A tyrosine in one of the target's loops lay against both the N-terminal tail and the first helix of the starting design, a 64-residue minibinder. The target was a YkgJ family cysteine cluster protein from Bacillota. All structures and outcomes here were predicted by computer, and real binding may differ.

Target: MDYKKIYKLAYDYMDNSIIDGDCGELCNYHCCRDFDSDGEKLGIYLMPYEYESMLRNSRFLEGVKVEKHSSKDYFISKKIKFLHYIFCGVESKCLREYRPIQCRTYPFEPHLEDDTLSLVVEKDQVHDCPLLSDTSKWREEFVRGIYMGWKELITIPKVYEFVVYESRRRVLERNISLILSDFSNDFIKRL

Starting design: MAKISRKEQKVRKFAEKYPEYEEAREAVRLAMFESTKVVKEYLLKGFKENGRDLEILKKFLATL

Folding the sequences together gives this model.
């Protein structure tokens, strides 16, 4: 399986902006520069094979320490040996072409139930993104692109496992505020 | 998944290890939004009020 080809295709699908223009201008790039309430940086997980396929030896990770985390460190399926965990070194606008999947997908998360892929917005929101309260500005191309990107990624068995595991936790914790599920040729239904 | 703090990671692992402690599960959300001090105070209060094992909690809090 050619993971780099799959990730390149997913990155291309997920390259649209959520609005017309730069969404970072709405919140002064809050999610790019986020810290917790103790002043500690927030980290992100890379998807299975994402580090090796897209980010290893890139300028995006120059000077960034990369950790490997397992089920001993976080809520990660025991079927996944590890995920790469990074603290983004961005002090201003990031290198957009290298944005990890987890940054590209925000605010949507992939959700798998009964082998059916949908997109959800989680109820618990660390970043307080202003676009979550104004869905009228969301571009259909962005939402559809996120769906198509994840549809490619879940063809990778460990990515499928990651998404199923996160989806199960999300249901158990009742952490869904919005579901987008009709990605046929019709327009995406909205609440 | 959203960006994650080390504080949230530790609280989630504690809550997973002790699913019988509702306070630990609820503290996961606090760890996302509140300081370590607030999280510790919440857990201490909840464990005391519900008669939980304070030695288990004290060992965990030392890791935060």
């Amino acid at each position: 399986m050619d993971y780099k080809k799959i990730y390149k295709l997913a990155y291309d699908y997920m390259d649209n902006s959520i609005i017309d223009g730069d969404c970072g201008e709405l919140c002064n790039y809050h999610c790019c520069r986020d810290f917790d309430s103790d002043g500690e940086k927030l980290g992100i997980y890379l998807m299975p094979y994402e580090y090796e396929s897209m980010l290893r030896n890139s300028r995006f990770l120059e000077g960034v320490k990369v950790e490997k985390h397992s089920s001993k460190d976080y809520f990660i399926s025991k079927k996944i040996k590890f995920l790469h965990y990074i603290f983004c070194g961005v002090e201003s606008k990031c290198l957009r072409e290298y944005r990890p999947i987890q940054c590209r997908t925000y605010p949507f998360e992939p959700h798998l139930e009964d082998d059916t892929l949908s997109l959800v917005v989680e109820k618990d929101q660390v970043h307080d993104c202003p676009l979550l309260s104004d869905t009228s500005k969301w571009r259909e191309e962005f939402v559809r692109g996120i769906y198509m990107g994840w549809k490619e990624l879940i063809t990778i068995p460990k990515v499928y496992e990651f998404v199923v595991y996160e989806s199960r936790r999300r249901v158990l914790e009742r952490n869904i505020s919005l579901i987008l599920s009709d990605f046929s040729n019709d327009f995406i239904k909205r609440l | 998944m959203a960006k994650i703090s080390r504080k949230e990671q530790k609280v989630r692992k504690f809550a997973e290890k002790y699913p019988e402690y509702e306070e630990a599960r609820e503290a996961v959300r606090l760890a996302m939004f509140e300081s370590t001090k607030v999280v510790k105070e919440y857990l201490l209060k909840g464990f005391k009020e519900n008669g939980r094992d304070l030695e288990i909690l004290k060992k965990f809090l030392a890791t935060l």

Each mutant was made from, and compared with, the working design, the best one so far. Edits always refer to binder residues.

## Mutant 1

In p.Ala2Gln + p.Arg12Pro, the tail's Ala2 had grazed target Glu109, while Arg12 had bonded to target Tyr74 and Glu173. The mutant ranked worse and had no reliable pose. Proline may have disturbed helix 1 as well as removing those bonds.

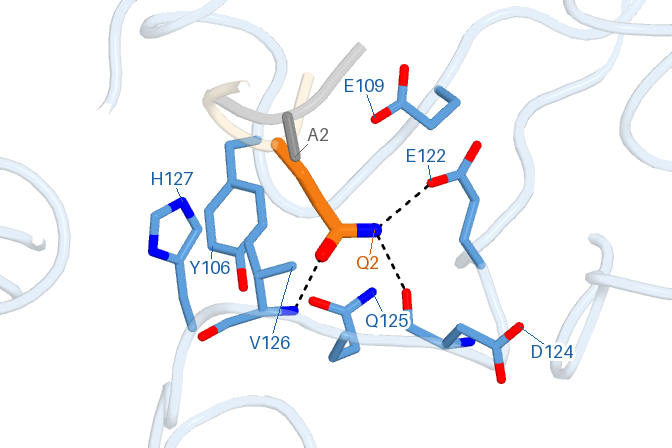
The p.Ala2Gln edit near target Tyr106 and Glu109, with the old side chain gray, the new one orange and target residues blue. Each close-up shows one of several predicted models, with close polar atoms joined by dashes; only those that persist from model to model count as bonds in the text.

## Mutant 2

Next came p.Ile4Asn + p.Ser35Arg. Ile4 had rested on target Tyr45 and Tyr74; Ser35, in a loop, had brushed target Ser37 and Asp38. The pair was expected to hurt, and placement became uncertain. Polar asparagine may have suited the aromatic surface poorly.

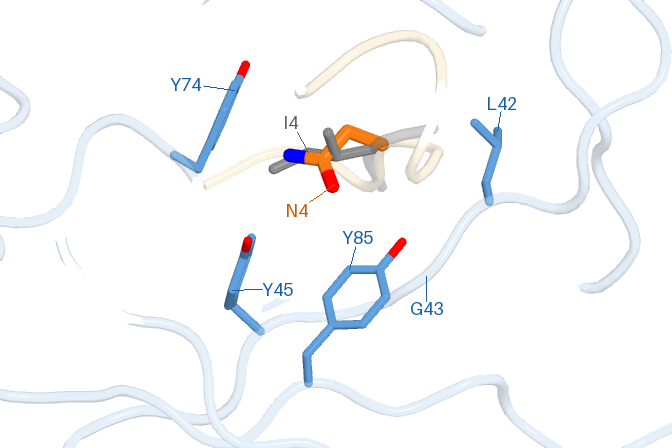
The p.Ile4Asn edit with target Gly43, Tyr45, Tyr74 and Tyr85.

## Mutant 3

The edits were p.Lys3Val + p.Lys7Glu + p.Arg12Tyr + p.Phe33Leu. On the target, Lys3 had hydrogen-bonded to the Cys31 backbone, Lys7 had paired with Asp36 and Asp38, Arg12 with Glu173, and Phe33 had covered Asp124 to Val126. The combination ranked worse, without a dependable pose. Losing three positive charges against an acidic site was a plausible cause.

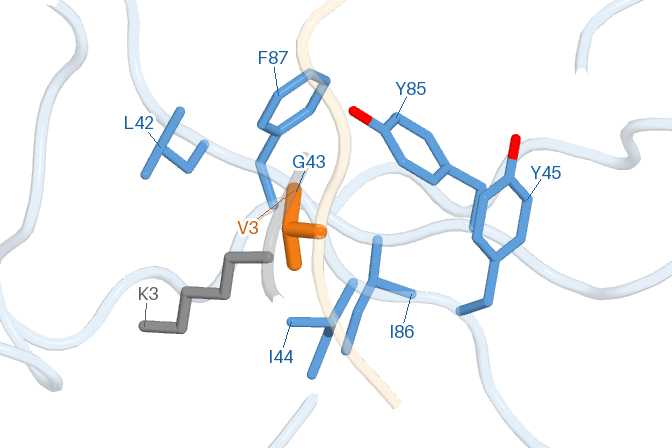
The p.Lys3Val edit, overlaid on the earlier pose, near target Leu42, Gly43 and Ile44.

## Mutant 4

With p.Glu8Pro + p.Ser35Thr, only light contacts were involved: Glu8 with target Tyr74, and Ser35 with target Ser37 and Asp38. The mutant ranked worse and could not be placed confidently, perhaps because proline strained helix 1.

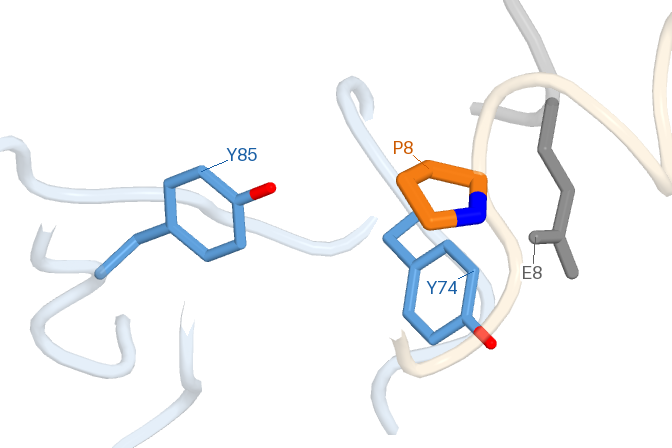
The p.Glu8Pro edit with target Tyr74 and Tyr85.

## Mutant 5

This mutant carried p.Ser5Gly + p.Arg6Phe + p.Lys13Gln + p.Arg29Lys. Ser5 had touched target Asp36, Lys13 had lined the target's Ser71 to Tyr74 loop, and Arg6 and Arg29 had formed salt bridges with target Glu67 and Asp124, respectively. The set was expected to hurt. No trustworthy pose emerged, and no single edit could be blamed.

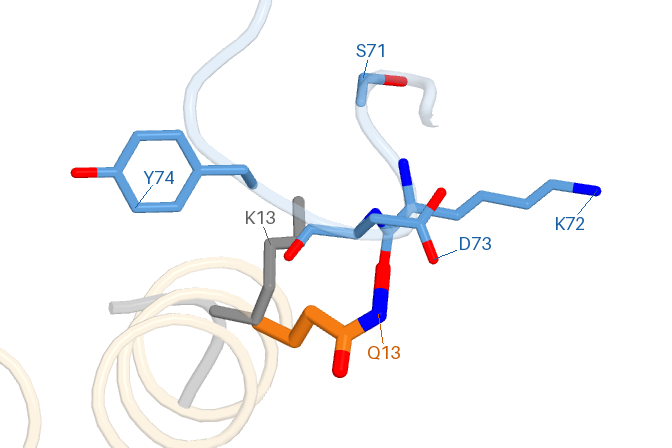
The p.Lys13Gln edit beside target Ser71 to Tyr74.

## Mutant 6

In p.Ile4Val + p.Tyr21Glu, Ile4 had lain on target Tyr45 and Tyr74, its backbone bonded to target Gly43 and Tyr85. Tyr21, in helix 2, had lacked a steady partner. This mutant ranked far better and became the working design.

Val4 kept Tyr45 and both backbone bonds but left Tyr74, while Glu21 made no lasting contact. Binder Ala2 gained target Tyr106 and a backbone bond to Glu109, and Arg6 gained target Tyr85, although Met1 and Arg12 shed some packing. The smaller valine may have let the tail settle, but neither edit was tested alone.

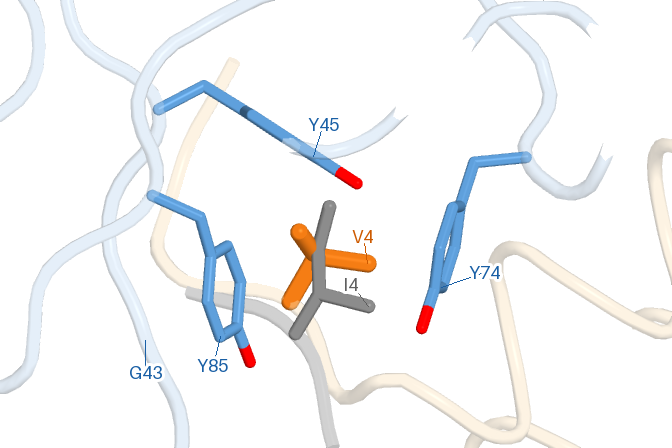
The p.Ile4Val edit with target Gly43, Tyr45, Tyr74 and Tyr85.

## Mutant 7

The edits p.Lys10Asp + p.Arg25Lys + p.Phe33Leu + p.Ser35Arg replaced residues that had met, in order, target Tyr74, the Leu172 backbone, Asp124 to Val126, and (lightly) Ser37 and Asp38. They were expected to hurt badly, and left the pose unresolved. Several patches may have weakened at once.

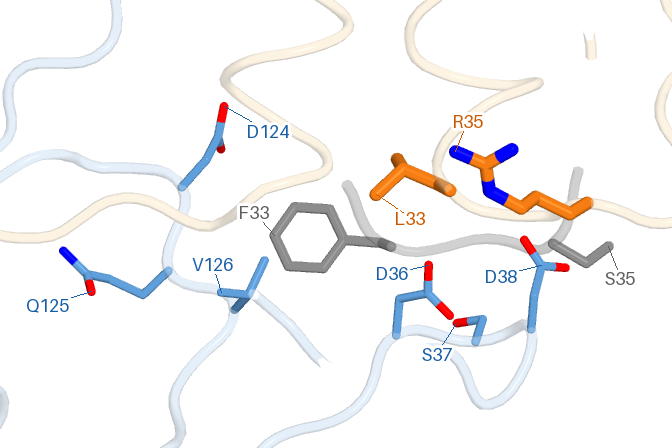
The p.Phe33Leu and p.Ser35Arg edits, overlaid on the earlier pose, near target Asp36 to Asp38 and Asp124 to Val126.

## Mutant 8

In p.Ala2Ile + p.Pro19Leu + p.Glu20Asp + p.Met32Lys, Ala2 had met target Tyr106 and Glu109, and Met32 target Asp124 and Val126. Loop residues Pro19 and Glu20 had made no steady contact. The set was expected to help and was carried forward as the working design.

The new residues kept the same partners, while a few contacts elsewhere lapsed, including binder Glu22's salt bridge to target Arg174. Isoleucine may have covered Tyr106 more fully, and lysine may have suited acidic Asp124, but the contacts alone did not explain the gain.

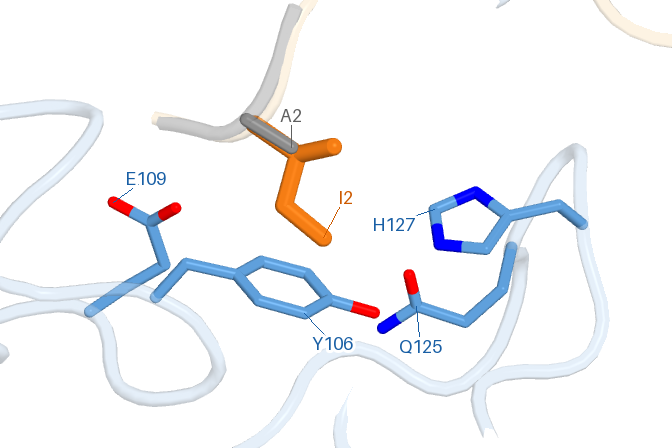
The p.Ala2Ile edit with target Tyr106, Glu109, Gln125 and His127.

## Mutant 9

Two backbone partners were involved in p.Lys3Glu + p.Arg25Lys: Lys3 had hydrogen-bonded to the main chain of target Cys31 and Cys32, and Arg25 to that of target Leu172. The mutant ranked far worse. All those bonds vanished, as did binder Ile2's to target Glu109, although Glu3 found target His127. Glutamate cannot donate to backbone carbonyls, and lysine probably lacked arginine's reach.

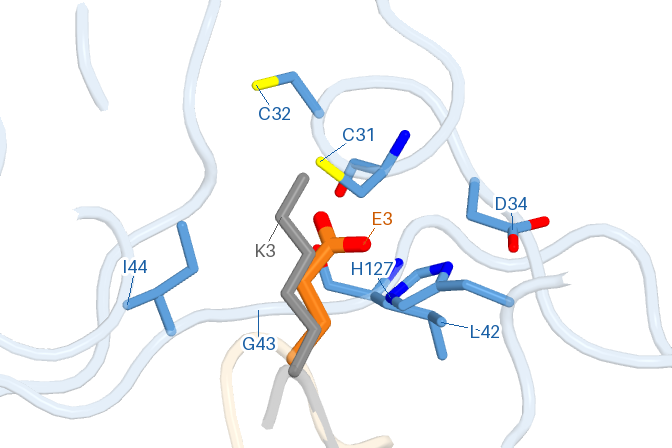
The p.Lys3Glu edit with target Cys31, Cys32, Leu42 to Ile44 and His127.

## Mutant 10

Before p.Val4Met + p.Lys13Gln + p.Glu16Val + p.Glu21Lys, Val4 had rested on target Tyr45, Lys13 had followed the target's Ser71 loop, Glu16 had hydrogen-bonded to target Tyr165, and Glu21 had grazed target Leu172. The result ranked worse. Gln13 and Lys21 preserved their contacts, but Met4 lost Tyr45, Val16 lost Tyr165, and Ile2 lost its bond to target Glu109. Any of these losses could have mattered.

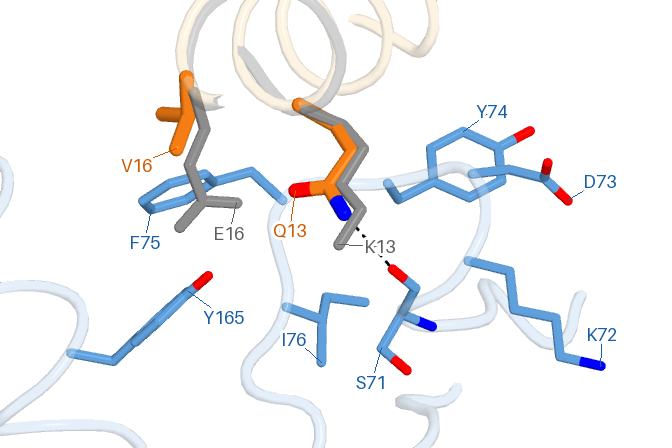
The p.Lys13Gln and p.Glu16Val edits with target Ser71 to Ile76 and Tyr165.

## Mutant 11

In p.Arg6Asn + p.Glu21Tyr, Arg6 had paired with target Glu67 while lying on Tyr85 and Phe87; Glu21 had skimmed target Leu172. The edits were expected to hurt. Asn6 bonded to target His69 and Tyr74 instead, and Tyr21 took over binder Arg25's bond to the Leu172 backbone. These new bonds apparently did not repay the lost salt bridge and aromatic packing.

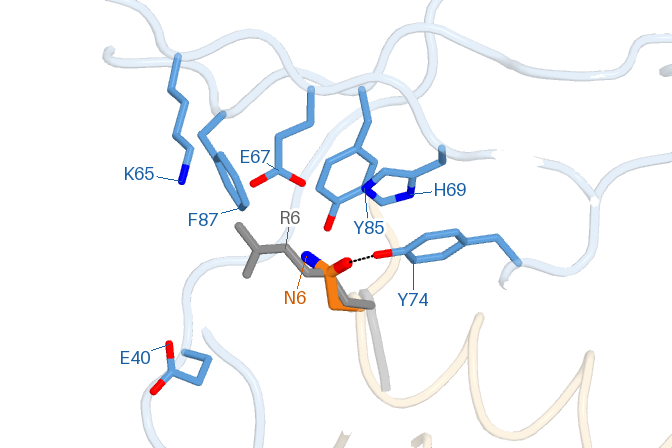
The p.Arg6Asn edit with target Glu67, His69, Tyr74, Tyr85 and Phe87.

## Mutant 12

Helix 2 received p.Val28Lys + p.Phe33Pro. Val28 had just reached target Glu173, and Phe33 had covered target Asp124 and Gln125, its backbone bonded to target Ser37. The mutant ranked far worse. Lys28 leaned on Glu173, but Pro33 only grazed Ser37, whose bond passed to binder Glu34, and Ile2 lost its Glu109 bond. Proline, lacking both an aromatic ring and a backbone NH, was the likelier culprit.

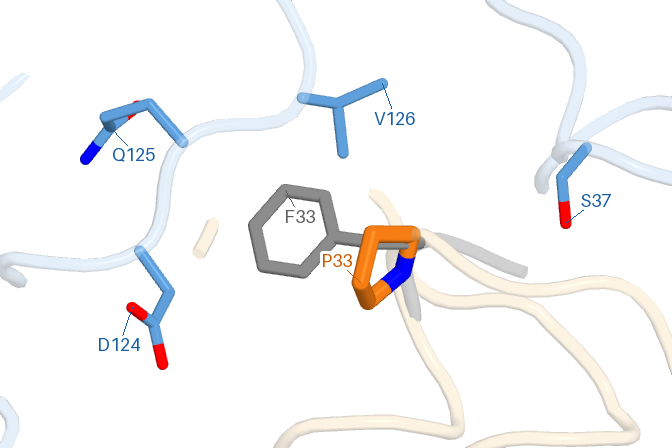
The p.Phe33Pro edit with target Ser37 and Asp124 to Val126.

## Mutant 13

The combination p.Lys3Val + p.Arg6Leu + p.Lys10Asp + p.Glu34Gln replaced residues that had met, in order, target Cys31 and Cys32, Glu67, Tyr74 and (faintly) Ser37. It was expected to hurt greatly, and no convincing pose remained. Stripping positive side chains from the tail and helix 1 was again a possible explanation.

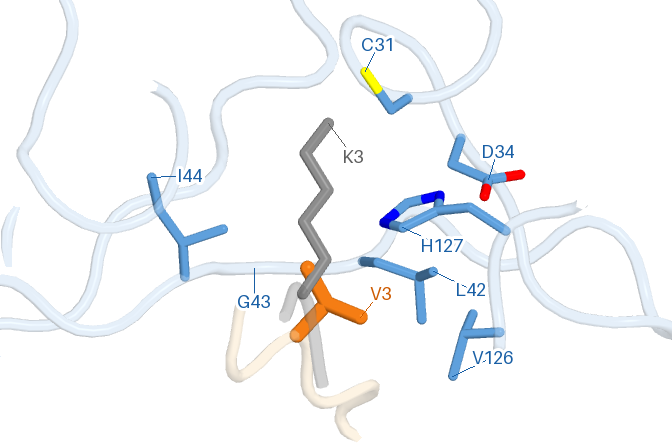
The p.Lys3Val edit with target Cys31, Leu42, Gly43 and Ile44.

## Mutant 14

In p.Val4Ser + p.Thr36Lys, Val4 had sat on target Tyr45, and Thr36, in helix 3, had hydrogen-bonded to target Asp38 through both backbone and side chain. The pair ranked worse. Ser4 kept its backbone bonds but lost Tyr45, while Lys36 traded the side-chain bond for a salt bridge to target Glu40. That bridge seemingly fell short of what was lost.

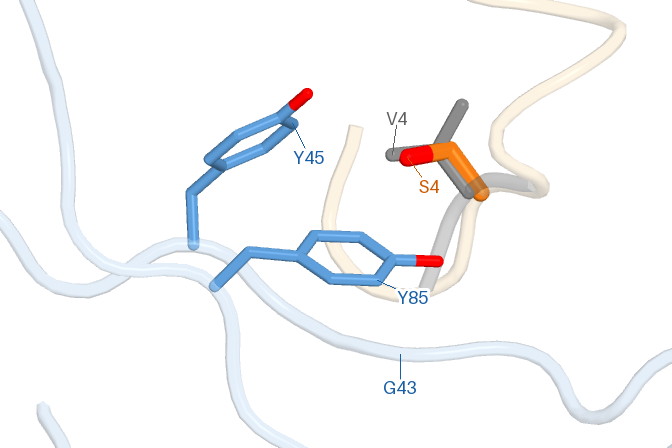
The p.Val4Ser edit with target Gly43, Tyr45 and Tyr85.

## Mutant 15

Next was p.Ser5His + p.Gln9Leu. Ser5 had brushed target Asp36, Leu42 and Tyr85; the Gln9 side chain had hydrogen-bonded to target Tyr45 and the Phe75 backbone. The mutant ranked far worse. His5 pressed on Asp36 and Leu42, but Leu9 made neither bond. Binder Lys13 and Glu16 also left Phe75, and Glu16 lost target Tyr165, suggesting that helix 1 had shifted.

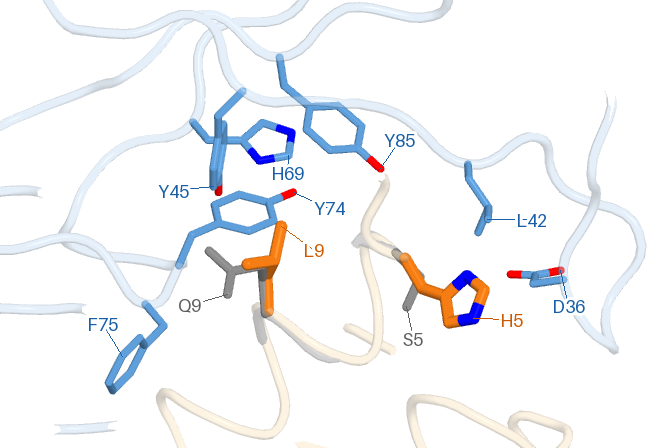
The p.Gln9Leu and p.Ser5His edits with target Asp36, Leu42, Tyr45 and Phe75.

## Mutant 16

With p.Val4Trp + p.Arg12Trp + p.Arg25Tyr + p.Ser35Gln, the old residues had met, in order, target Tyr45, Glu173, Leu172 and (lightly) Ser37 and Asp38. The set was expected to hurt severely, and placement was unreliable. Tryptophan may have crowded position 4, and both arginines' polar bonds were put at risk.

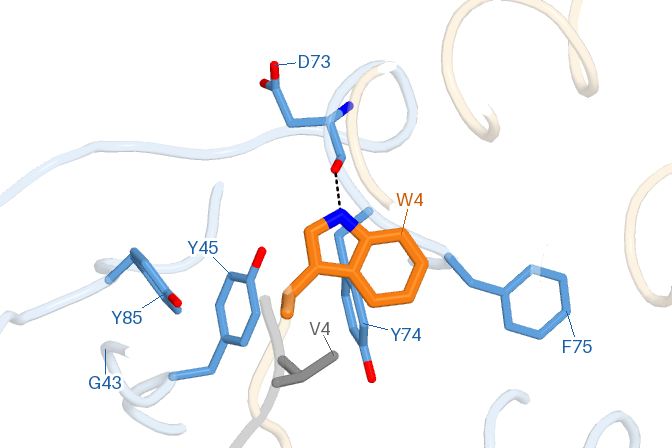
The p.Val4Trp edit with target Gly43, Tyr45, Tyr74 and Tyr85.

## Mutant 17

In p.Gln9Leu + p.Lys32Arg, Gln9 had linked target Tyr45 and Phe75, and Lys32 had rested on target Asp124 and Val126. The mutant ranked worse. Arg32 gained salt bridges to target Asp124 and Glu173, though it approached positive Arg169. Leu9 again lacked glutamine's side-chain bonds, and binder Val4 left Tyr45. Two setbacks with leucine suggested that position 9 needed a polar side chain.

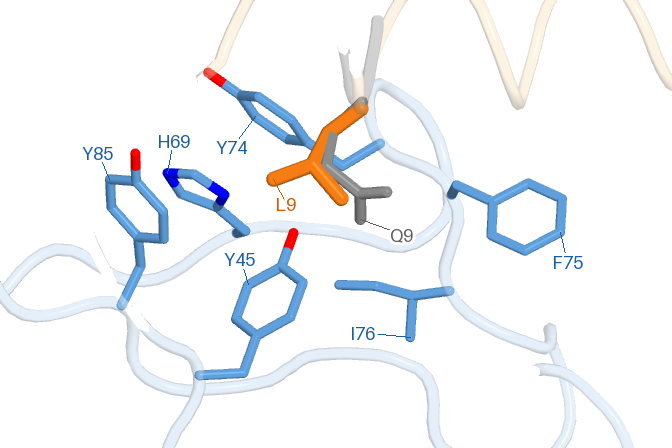
The p.Gln9Leu edit with target Tyr45, Tyr74, Phe75 and Tyr85.

## The design and the site

Mutant 8 was the overall best, ranking far better than the start, with a confidently predicted interface. It carried p.Ala2Ile + p.Ile4Val + p.Pro19Leu + p.Glu20Asp + p.Tyr21Glu + p.Met32Lys.

Final design: MIKVSRKEQKVRKFAEKYLDEEEAREAVRLAKFESTKVVKEYLLKGFKENGRDLEILKKFLATL

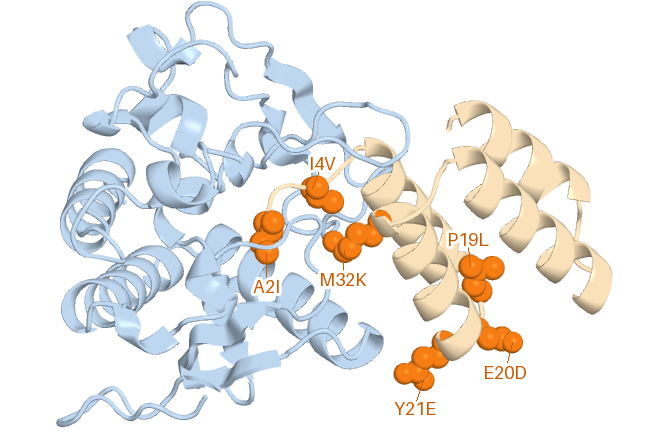
The final complex, with the target pale blue, the binder pale orange and side chains differing from the start as orange spheres.

Because edits always came in groups, preferences at single positions remained inferences. The predictions favored a binder tail anchored by backbone bonds to target Glu109, Gly43 and Tyr85, with hydrophobic Ile2 on target Tyr106, Lys3 donating to the target's Cys31 and Cys32 backbone, and a small branched Val4 on target Tyr45.

In helix 1, they favored long, polar side chains: Arg6 for target Glu67 and the neighboring aromatic rings, Lys7 for target Asp38, Gln9 for target Tyr45 and Phe75, Lys10 on target Tyr74, Arg12 for target Glu173 and Glu16 for target Tyr165. Further along, they favored Arg25 reaching the target's Leu172 backbone, Lys32 and aromatic Phe33 over target Asp124, and Thr36 bonded to target Asp38.

They weighed against prolines in the contacting helices, acidic replacements for lysines 3, 7 and 10, polar, long or bulky residues at position 4, leucine at position 9, and trading established bonds for new contacts at the edges.